# Point mutations in a nanobody against an emu HEAT-like repeat protein

The surface covered by the nanobody (VHH) consisted of several helices and a short loop, with arginines set among hydrophobic and polar side chains. It belonged to maestro heat-like repeat-containing protein family member 7, isoform X1, from Dromaius novaehollandiae. All structures and outcomes were computed predictions of the interface, untested by experiment.

Target sequence: MLGTKDQQLQKQVRSSLLPLLFHMEDESCSVRQASREALLRAANFLKWKQLRQLVETAQTWRIGECLLVRARRAEEYLHQSLTYLESPQESLREAAVRFTGLVGQHLRGRSKEKLEDICTALQGLQEDSSPSVCCLATQTILLLRAPGKMTPSPGTTEGLCYRLRRAWERWHCPLRGDCVCCWSSAAS

Starting nanobody: DVQLVESGGGLVQPGGSLRLSCAASGATVSTAQMGWFRQAPGKEREFIGAITGKSGNAWYAISEKGRFTISRDNSKNTLYLQMNSLRPEDTAVYYCAKARKGDYYPDDRFFYWGQGTLVTVSS

The two are predicted to dock like this:
């Protein structure tokens, strides 16, 4: 059993994991690299082999999933993510929308109240100045609110794009009418 | 189908340089997360680096310190690995890999793989 001071240090390290993950998408190259190095050191300190491996290969989506498996308080991560939805950096808002969506996917069928809180927070970003953030927020809300199972298998990208394309035809991006979620994925 | 074809491998002397190419078909390099891996005989496959499709940010293995550079040419739909100051321990089969589709698709696990190209560093 760790002492009280060691337990406090572990709590501080765990609290930094999600901000460090978000800043792997920082606009500054030096911040991105420093954030990854810090995340690697945190994973080593926590003796978290899977997290370390994912950080080494920069698989930020998988890192987010990994954090949620170990998170006893997904609520703390959600709160941190909601703060980043208001970041002045477009890339950080995008990262926060993606992670907030991950939390929402894990909460489907478990907490209808928290899922609606997530969707409400994302609705504010449908007026975002960035077409990418606006589009991502819209597609995330549609995924979280769709009836039935919305998580495609890992190999079913066309299914996700199809559902998003149909939903987009019914909704207009409030900031940009040219928001197109699946156009750049031509080969797939 | 997504197909990745590596080329540019061969025999090179220690200290030399080599540029590997990965031609993609069935996928757009500019919008995909792609990476380079290598596997020496009897060893596990090793991450070298990756480039994100949307931003073009490059990430390198922590152990790789400035000898390798990943770049892409979107007009040729091709990913490159420039390798400098090569050493005998760089001898391996080099693989190109791609994550799943699209800037907005959240799964960034490397899923598609090329057949590999052999690099031999020997005097």
């Amino acid at each position: 059993m760790l002492g009280t001071k060691d337990q406090q240090l572990q709590k501080q390290v765990r609290s930094s994991l999600l901000p460090l993950l978000f800043h792997m998408e920082d606009e500054s190259c030096s911040v991105r690299q420093a954030s990854r190095e810090a995340l690697l050191r945190a994973a080593n300190f926590l003796k978290w082999k899977q997290l370390r491996q994912l950080v080494e290969t920069a698989q930020t989506w998988r890192i987010g999933e990994c954090l949620l498996v170990r998170a006893r308080r997904a609520e703390e991560y959600l709160h941190q993510s909601l703060t980043y939805l208001e970041s002045p950096q477009e890339s950080l808002r995008e990262a926060a929308v993606r992670f907030t969506g991950l939390v929402g996917q894990h909460l489907r069928g478990r907490s209808k109240e928290k899922l609606e809180d997530i969707c409400t927070a994302l609705q504010g970003l449908q007026e975002d100045s960035s077409p990418s953030v606006c589009c991502l927020a819209t597609q995330t809300i549609l995924l979280l609110r769709a009836p039935g199972k919305m998580t495609p298998s890992p190999g079913t990208t066309e299914g996700l794009c199809y559902r998003l394309r149909r939903a987009w035809e019914r909704w207009h991006c409030p900031l940009r009418g040219d928001c197109v979620c699946c156009w750049s994925s031509a080969a797939s | 189908d997504v197909q990745l074809v590596e080329s540019g491998g061969g025999l090179v002397q220690p200290g030399g340089s080599l540029r590997l190419s990965c031609a993609a078909s069935g996928a757009t390099v500019s919008t995909a997360q792609m990476g380079w891996f290598r596997q020496a005989p009897g060893k596990e496959r090793e991450f070298i680096g990756a480039i994100t499709g949307k931003s073009g940010n490059a990430w390198y293995a922590i152990s790789e310190k400035g000898r390798f550079t990943i770049s892409r040419d979107n007009s040729k739909n091709t990913l490159y690995l420039q390798m400098n100051s090569l050493r005998p321990e760089d001898t391996a089969v080099y693989y190109c890999a791609k994550a799943r589709k699209g800037d907005y698709y959240p799964d960034d696990r490397f899923f598609y793989w090329g057949q590999g190209t052999l690099v031999t560093v020997s005097s």

Residues were numbered sequentially along each chain, not by an antibody scheme. Initially, the binder's CDR2 lay against target Met24, Arg32, Gln33 and Arg36, its framework met Leu40, Glu56 and Thr57, and CDR3 reached Gln59 to Arg62 and Arg98. Each variant carried one binder mutation and was compared with the template, the best design up to that point.

## 1. Aspartate 108 to serine

Mutating aspartate 108 to serine in CDR3 made the modelled interaction far weaker. Asp108 had rested against target Gln59 and Trp61 and hydrogen-bonded to the backbone of Thr60, Trp61 and Arg62. The variant had no reliable pose, probably because one hydroxyl could not replace a carboxylate accepting several bonds.

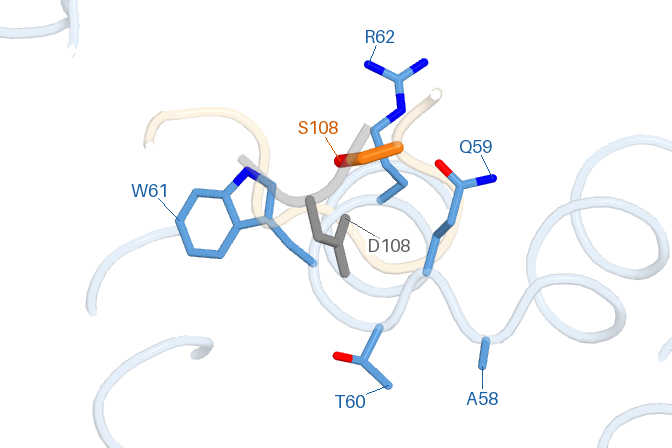
Binder aspartate 108 (gray) to serine (orange), with target Ala58 to Arg62 in blue. The close-ups each come from a single predicted structure, whose polar contacts are dashed; the text goes by what most predictions agree on, which may be fewer bonds.

## 2. Aspartate 108 to lysine

Changing aspartate 108 to lysine also greatly weakened the modelled interaction. The binder could not be placed with confidence. Lysine cannot accept hydrogen bonds from backbone amides, and it would have brought positive charge near target Arg62.

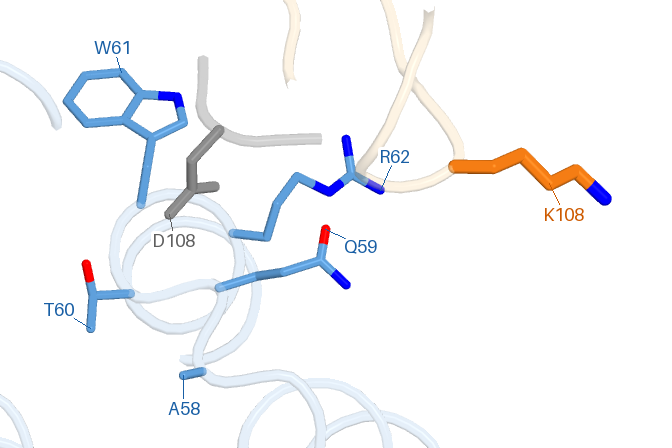
Aspartate 108 to lysine, overlaid on the template pose beside target Ala58 to Arg62.

## 3. Aspartate 108 to glycine

With aspartate 108 mutated to glycine, the modelled interaction was much weaker. No dependable pose emerged. Since glycine adds neither bulk nor charge, the likely cause was loss of the carboxylate's bonds, perhaps with a loosening of the loop.

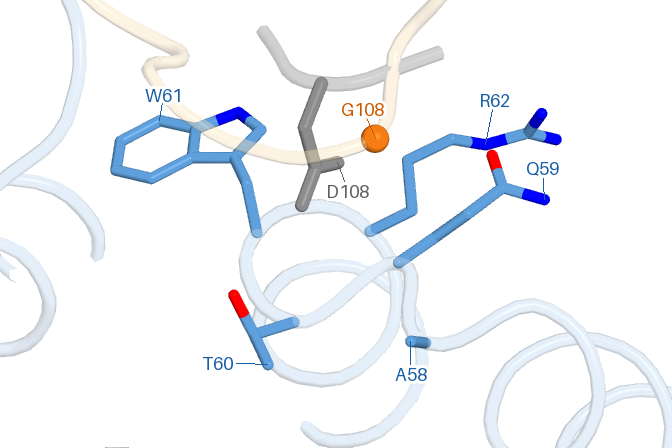
Aspartate 108 to glycine, beside target Ala58 to Arg62.

## 4. Tyrosine 105 to histidine

The CDR3 mutation of tyrosine 105 to histidine sharply weakened the modelled interaction. Tyr105 had only grazed target Arg98 and Thr157, yet the variant lacked a credible pose. Those light contacts did not explain so large a loss.

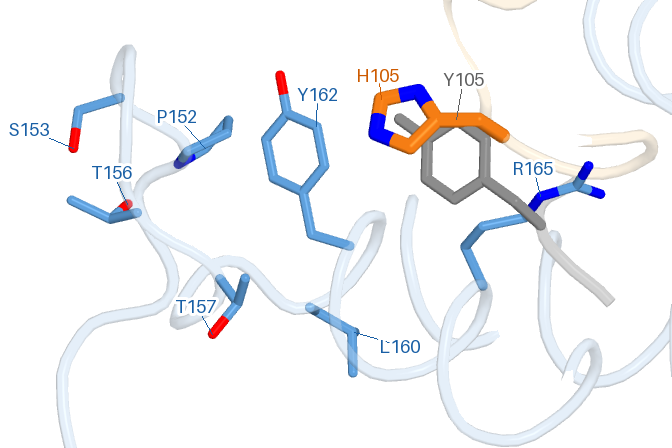
Tyrosine 105 to histidine, near target Thr156, Thr157, Tyr162 and Arg165.

## 5. Aspartate 103 to glycine

Mutating aspartate 103 to glycine in CDR3 strengthened the modelled interaction, and this variant became the template. The backbone of Asp103 had hydrogen-bonded to target Arg98, whereas Gly103 merely brushed target Trp183. As the pose shifted, binder Tyr104 gained a hydrogen bond to target Thr140, and binder Arg109 settled against target Arg62. Glycine's backbone freedom may have let its neighbours fit better.

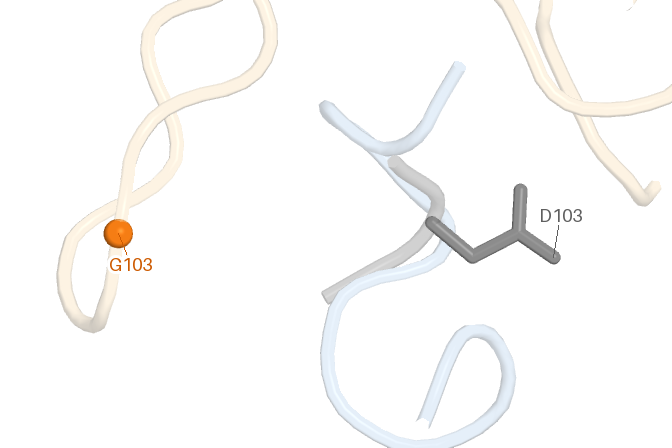
Aspartate 103 to glycine, with the earlier binder overlaid on the new pose and no target residue close enough to draw.

## 6. Aspartate 108 to arginine

On the Gly103 template, changing aspartate 108 to arginine left the modelled interaction far weaker. The binder's placement became uncertain. A long, positive hydrogen-bond donor was presumably a poor partner for the target backbone that aspartate had engaged.

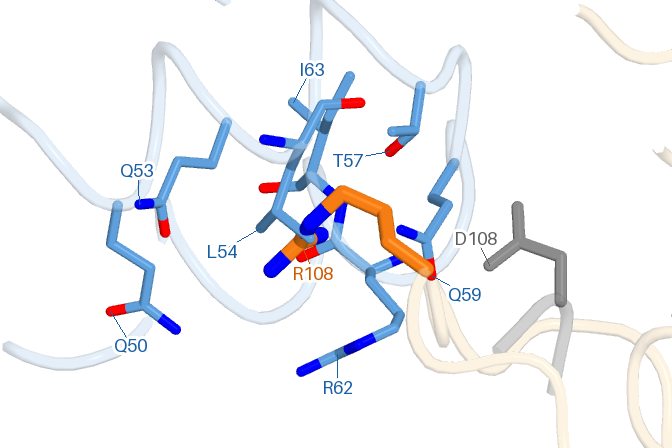
Aspartate 108 to arginine, overlaid on the template pose near target Leu54, Thr57, Gln59 and Arg62.

## 7. Lysine 101 to serine

The mutation of lysine 101 to serine in CDR3 gave a stronger modelled interaction and was carried forward. Lys101 had leaned on target Ala186 and Ala187, while Ser101 held no consistent contact in the shifted pose. The benefit therefore seemed indirect, possibly because a shorter side chain allowed the loop to reseat.

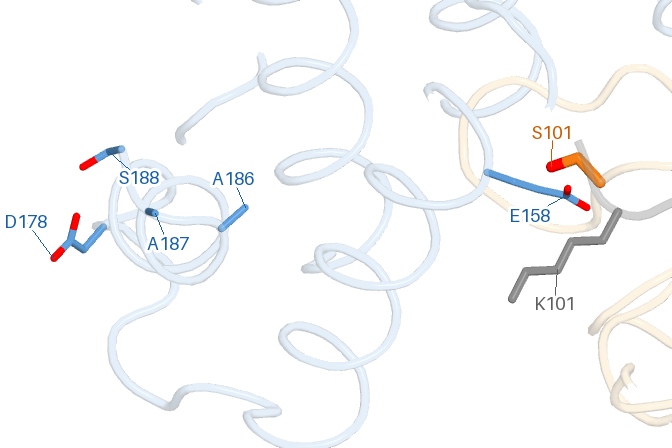
Lysine 101 to serine, near target Glu158, Asp178, Ala186 and Ala187.

## 8. Arginine 109 to isoleucine

Changing arginine 109 to isoleucine in CDR3 weakened the modelled interaction severely. Arg109 had sat close to the like charge of target Arg62, but the variant had no trustworthy pose. Any relief of repulsion was apparently outweighed by putting a hydrophobic group beside a charged one.

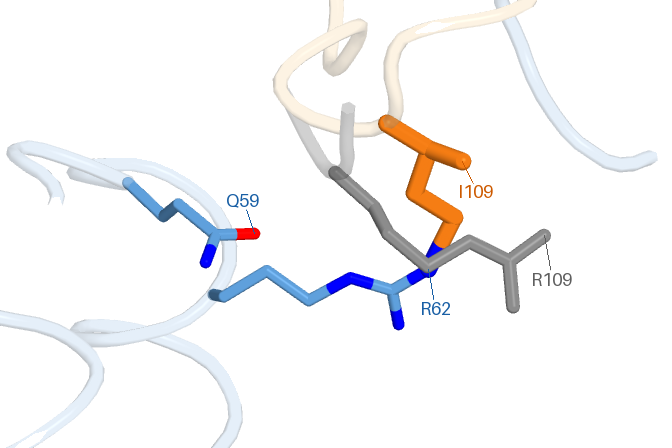
Arginine 109 to isoleucine, beside target Gln59 and Arg62.

## 9. Glycine 103 to alanine

When glycine 103 was mutated to alanine, the modelled interaction became much weaker. Gly103 had lightly touched target Arg98 in this template, whereas alanine found no stable partner. The pose moved, and binder Tyr104 lost its backbone hydrogen bond to Arg98. Such sensitivity to one methyl group suggested a loop shape most accessible to glycine.

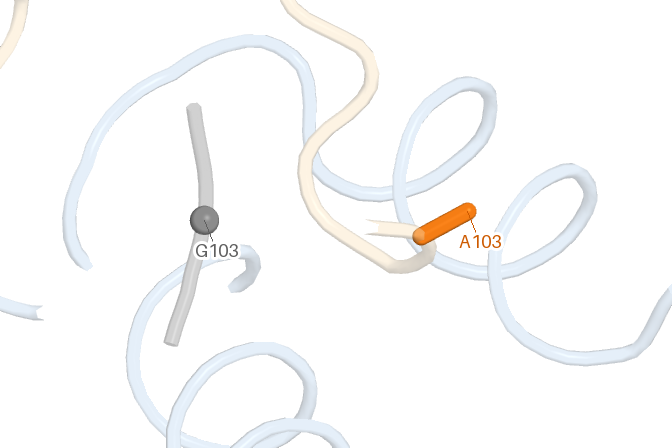
Glycine 103 to alanine, with the template overlaid on the new pose and no target residue close enough to draw.

## 10. Aspartate 108 to threonine

Mutating aspartate 108 to threonine produced a far weaker modelled interaction. No convincing pose was found. Although close to aspartate in size, threonine, like serine, probably could not reproduce its bonds to the backbone of target Thr60 to Arg62.

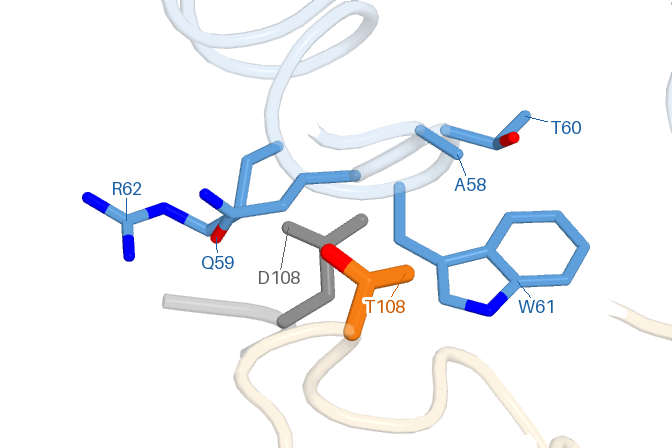
Aspartate 108 to threonine, beside target Ala58 to Arg62.

## 11. Asparagine 57 to glutamate

In CDR2, changing asparagine 57 to glutamate weakened the modelled interaction. Asn57 had lain against target Arg32 and hydrogen-bonded to it. Glu57 formed a salt bridge with that arginine and a hydrogen bond to target Gln33, but the pose shifted. Accommodating the longer side chain may have cost more than these bonds returned.

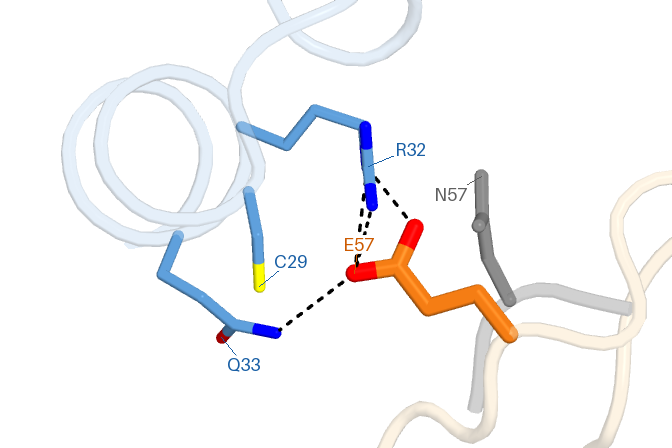
Asparagine 57 to glutamate, shown in the new pose with target Cys29, Arg32 and Gln33.

## 12. Arginine 100 to tyrosine

After mutation of arginine 100 to tyrosine in CDR3, the modelled interaction was weaker. Arg100 had made no persistent contact, while Tyr100 pressed against target Thr157 and Glu158 and hydrogen-bonded to their backbone. However, the pose shifted and binder Tyr104 lost its backbone bond to target Arg98, seemingly an unfavourable exchange.

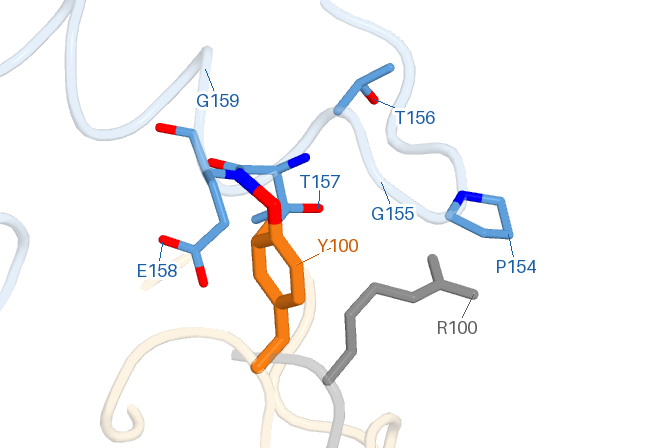
Arginine 100 to tyrosine, beside target Pro154 to Gly159.

## 13. Aspartate 108 to arginine

Repeated on the template carrying both Ser101 and Gly103, aspartate 108 to arginine again made the modelled interaction far weaker. The pose was unresolved, suggesting that Ser101 had not eased the dependence on aspartate's hydrogen bonds.

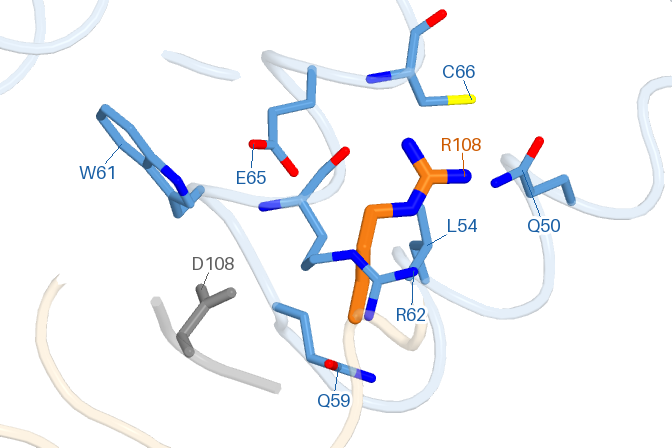
Aspartate 108 to arginine, overlaid on the template pose near target Gln59, Trp61, Arg62 and Glu65.

## 14. Tryptophan 59 to glutamine

Mutating tryptophan 59 to glutamine in CDR2 greatly weakened the modelled interaction. The indole had nestled among target Met24, Arg32, Gln33, Arg36 and Ala58, and without it the binder had no reliable placement. Glutamine probably lacked the broad, flat surface needed to cover this patch.

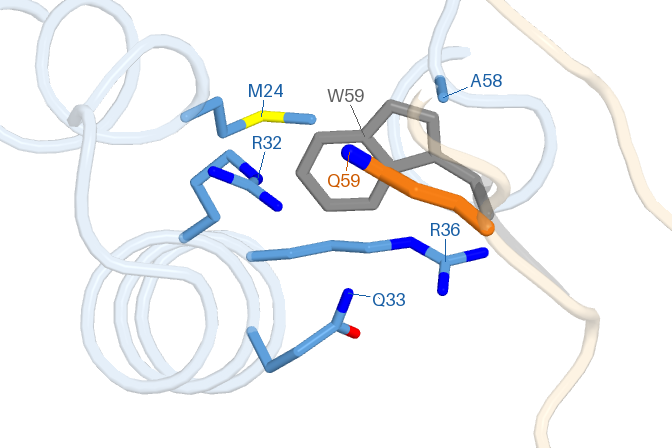
Tryptophan 59 to glutamine, overlaid on the template pose among target Met24, Arg32, Gln33, Arg36 and Ala58.

## 15. Arginine 109 to threonine

Changing arginine 109 to threonine made the modelled interaction stronger, and the mutation joined the template. A hydrogen bond to target Arg62 replaced the close approach of two positive charges. Isoleucine, also neutral and branched, had fared badly, so the hydroxyl and smaller size were the likely advantages.

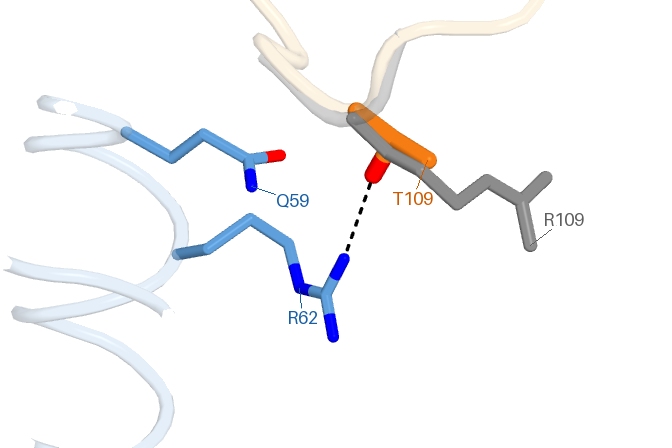
Arginine 109 to threonine, shown in the new pose with target Gln59 and Arg62.

## 16. Threonine 109 to tyrosine

The mutation of threonine 109 to tyrosine gave a much weaker modelled interaction. The binder adopted a different pose, with the ring against target Trp61 and the hydrogen bond to Arg62 gone. Tyrosine's hydroxyl presumably lay too far from the backbone to stand in for threonine's.

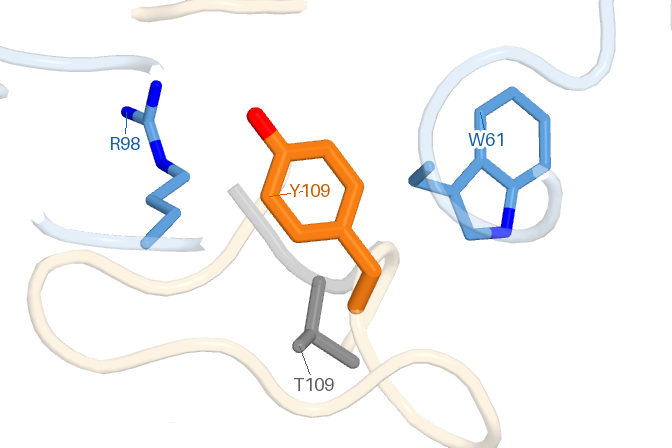
Threonine 109 to tyrosine, shown in the new pose with target Trp61 and Arg98.

## 17. Serine 101 to leucine

With serine 101 mutated to leucine, the modelled interaction weakened sharply. Ser101 had skimmed target Arg165 in this template, while leucine made no lasting contact and the pose shifted. The contacts explained little, although the results for lysine and leucine both suggested that bulk was unwelcome.

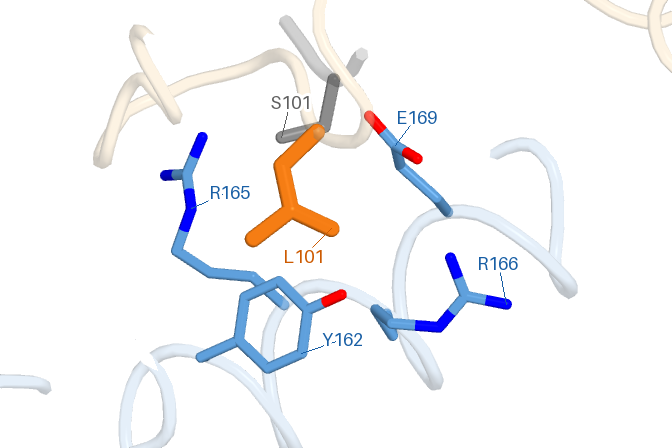
Serine 101 to leucine, near target Tyr162, Arg165, Arg166 and Glu169.

## The resulting design and the target's preferences

The best design was variant 15, which combined lysine 101 to serine, aspartate 103 to glycine and arginine 109 to threonine. Its modelled interaction was far stronger than that of the starting nanobody, and its interface was predicted with moderate confidence.

Final sequence: DVQLVESGGGLVQPGGSLRLSCAASGATVSTAQMGWFRQAPGKEREFIGAITGKSGNAWYAISEKGRFTISRDNSKNTLYLQMNSLRPEDTAVYYCAKARSGGYYPDDTFFYWGQGTLVTVSS

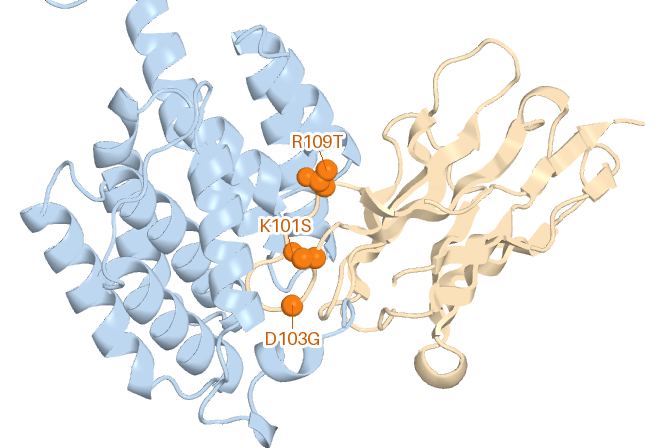
The final complex, with the target pale blue, the binder pale orange and the side chains that differ from the start as orange spheres.

In this design, binder Tyr104 lay against target Cys135, Leu136 and Trp168, with its backbone bonded to Arg98. Binder Tyr105 sat among target Trp61, Arg98, Leu136, Leu143 and Trp168 and hydrogen-bonded to Thr140, while binder Asp107 formed a salt bridge with target Arg165. Tyr104, Asp107 and the framework contacts at Phe47, Tyr60 and Ile62 were never mutated, so their importance remained untested.

The predictions favoured a binder anchored by aspartate at 108, facing the backbone of target Thr60 to Arg62, and by large aromatic side chains, tryptophan at 59 and tyrosine at 105. Around these, they preferred glycine at 103, a small serine at 101, and compact, neutral hydrogen-bonding residues opposite target arginines: asparagine at 57 and threonine at 109. They disfavoured replacing the anchors, adding bulk at 101 or 103, and placing a positive, hydrophobic or aromatic side chain at 109. They also weighed against glutamate at 57 and tyrosine at 100, whose new local contacts came with a shifted pose and a weaker modelled interaction.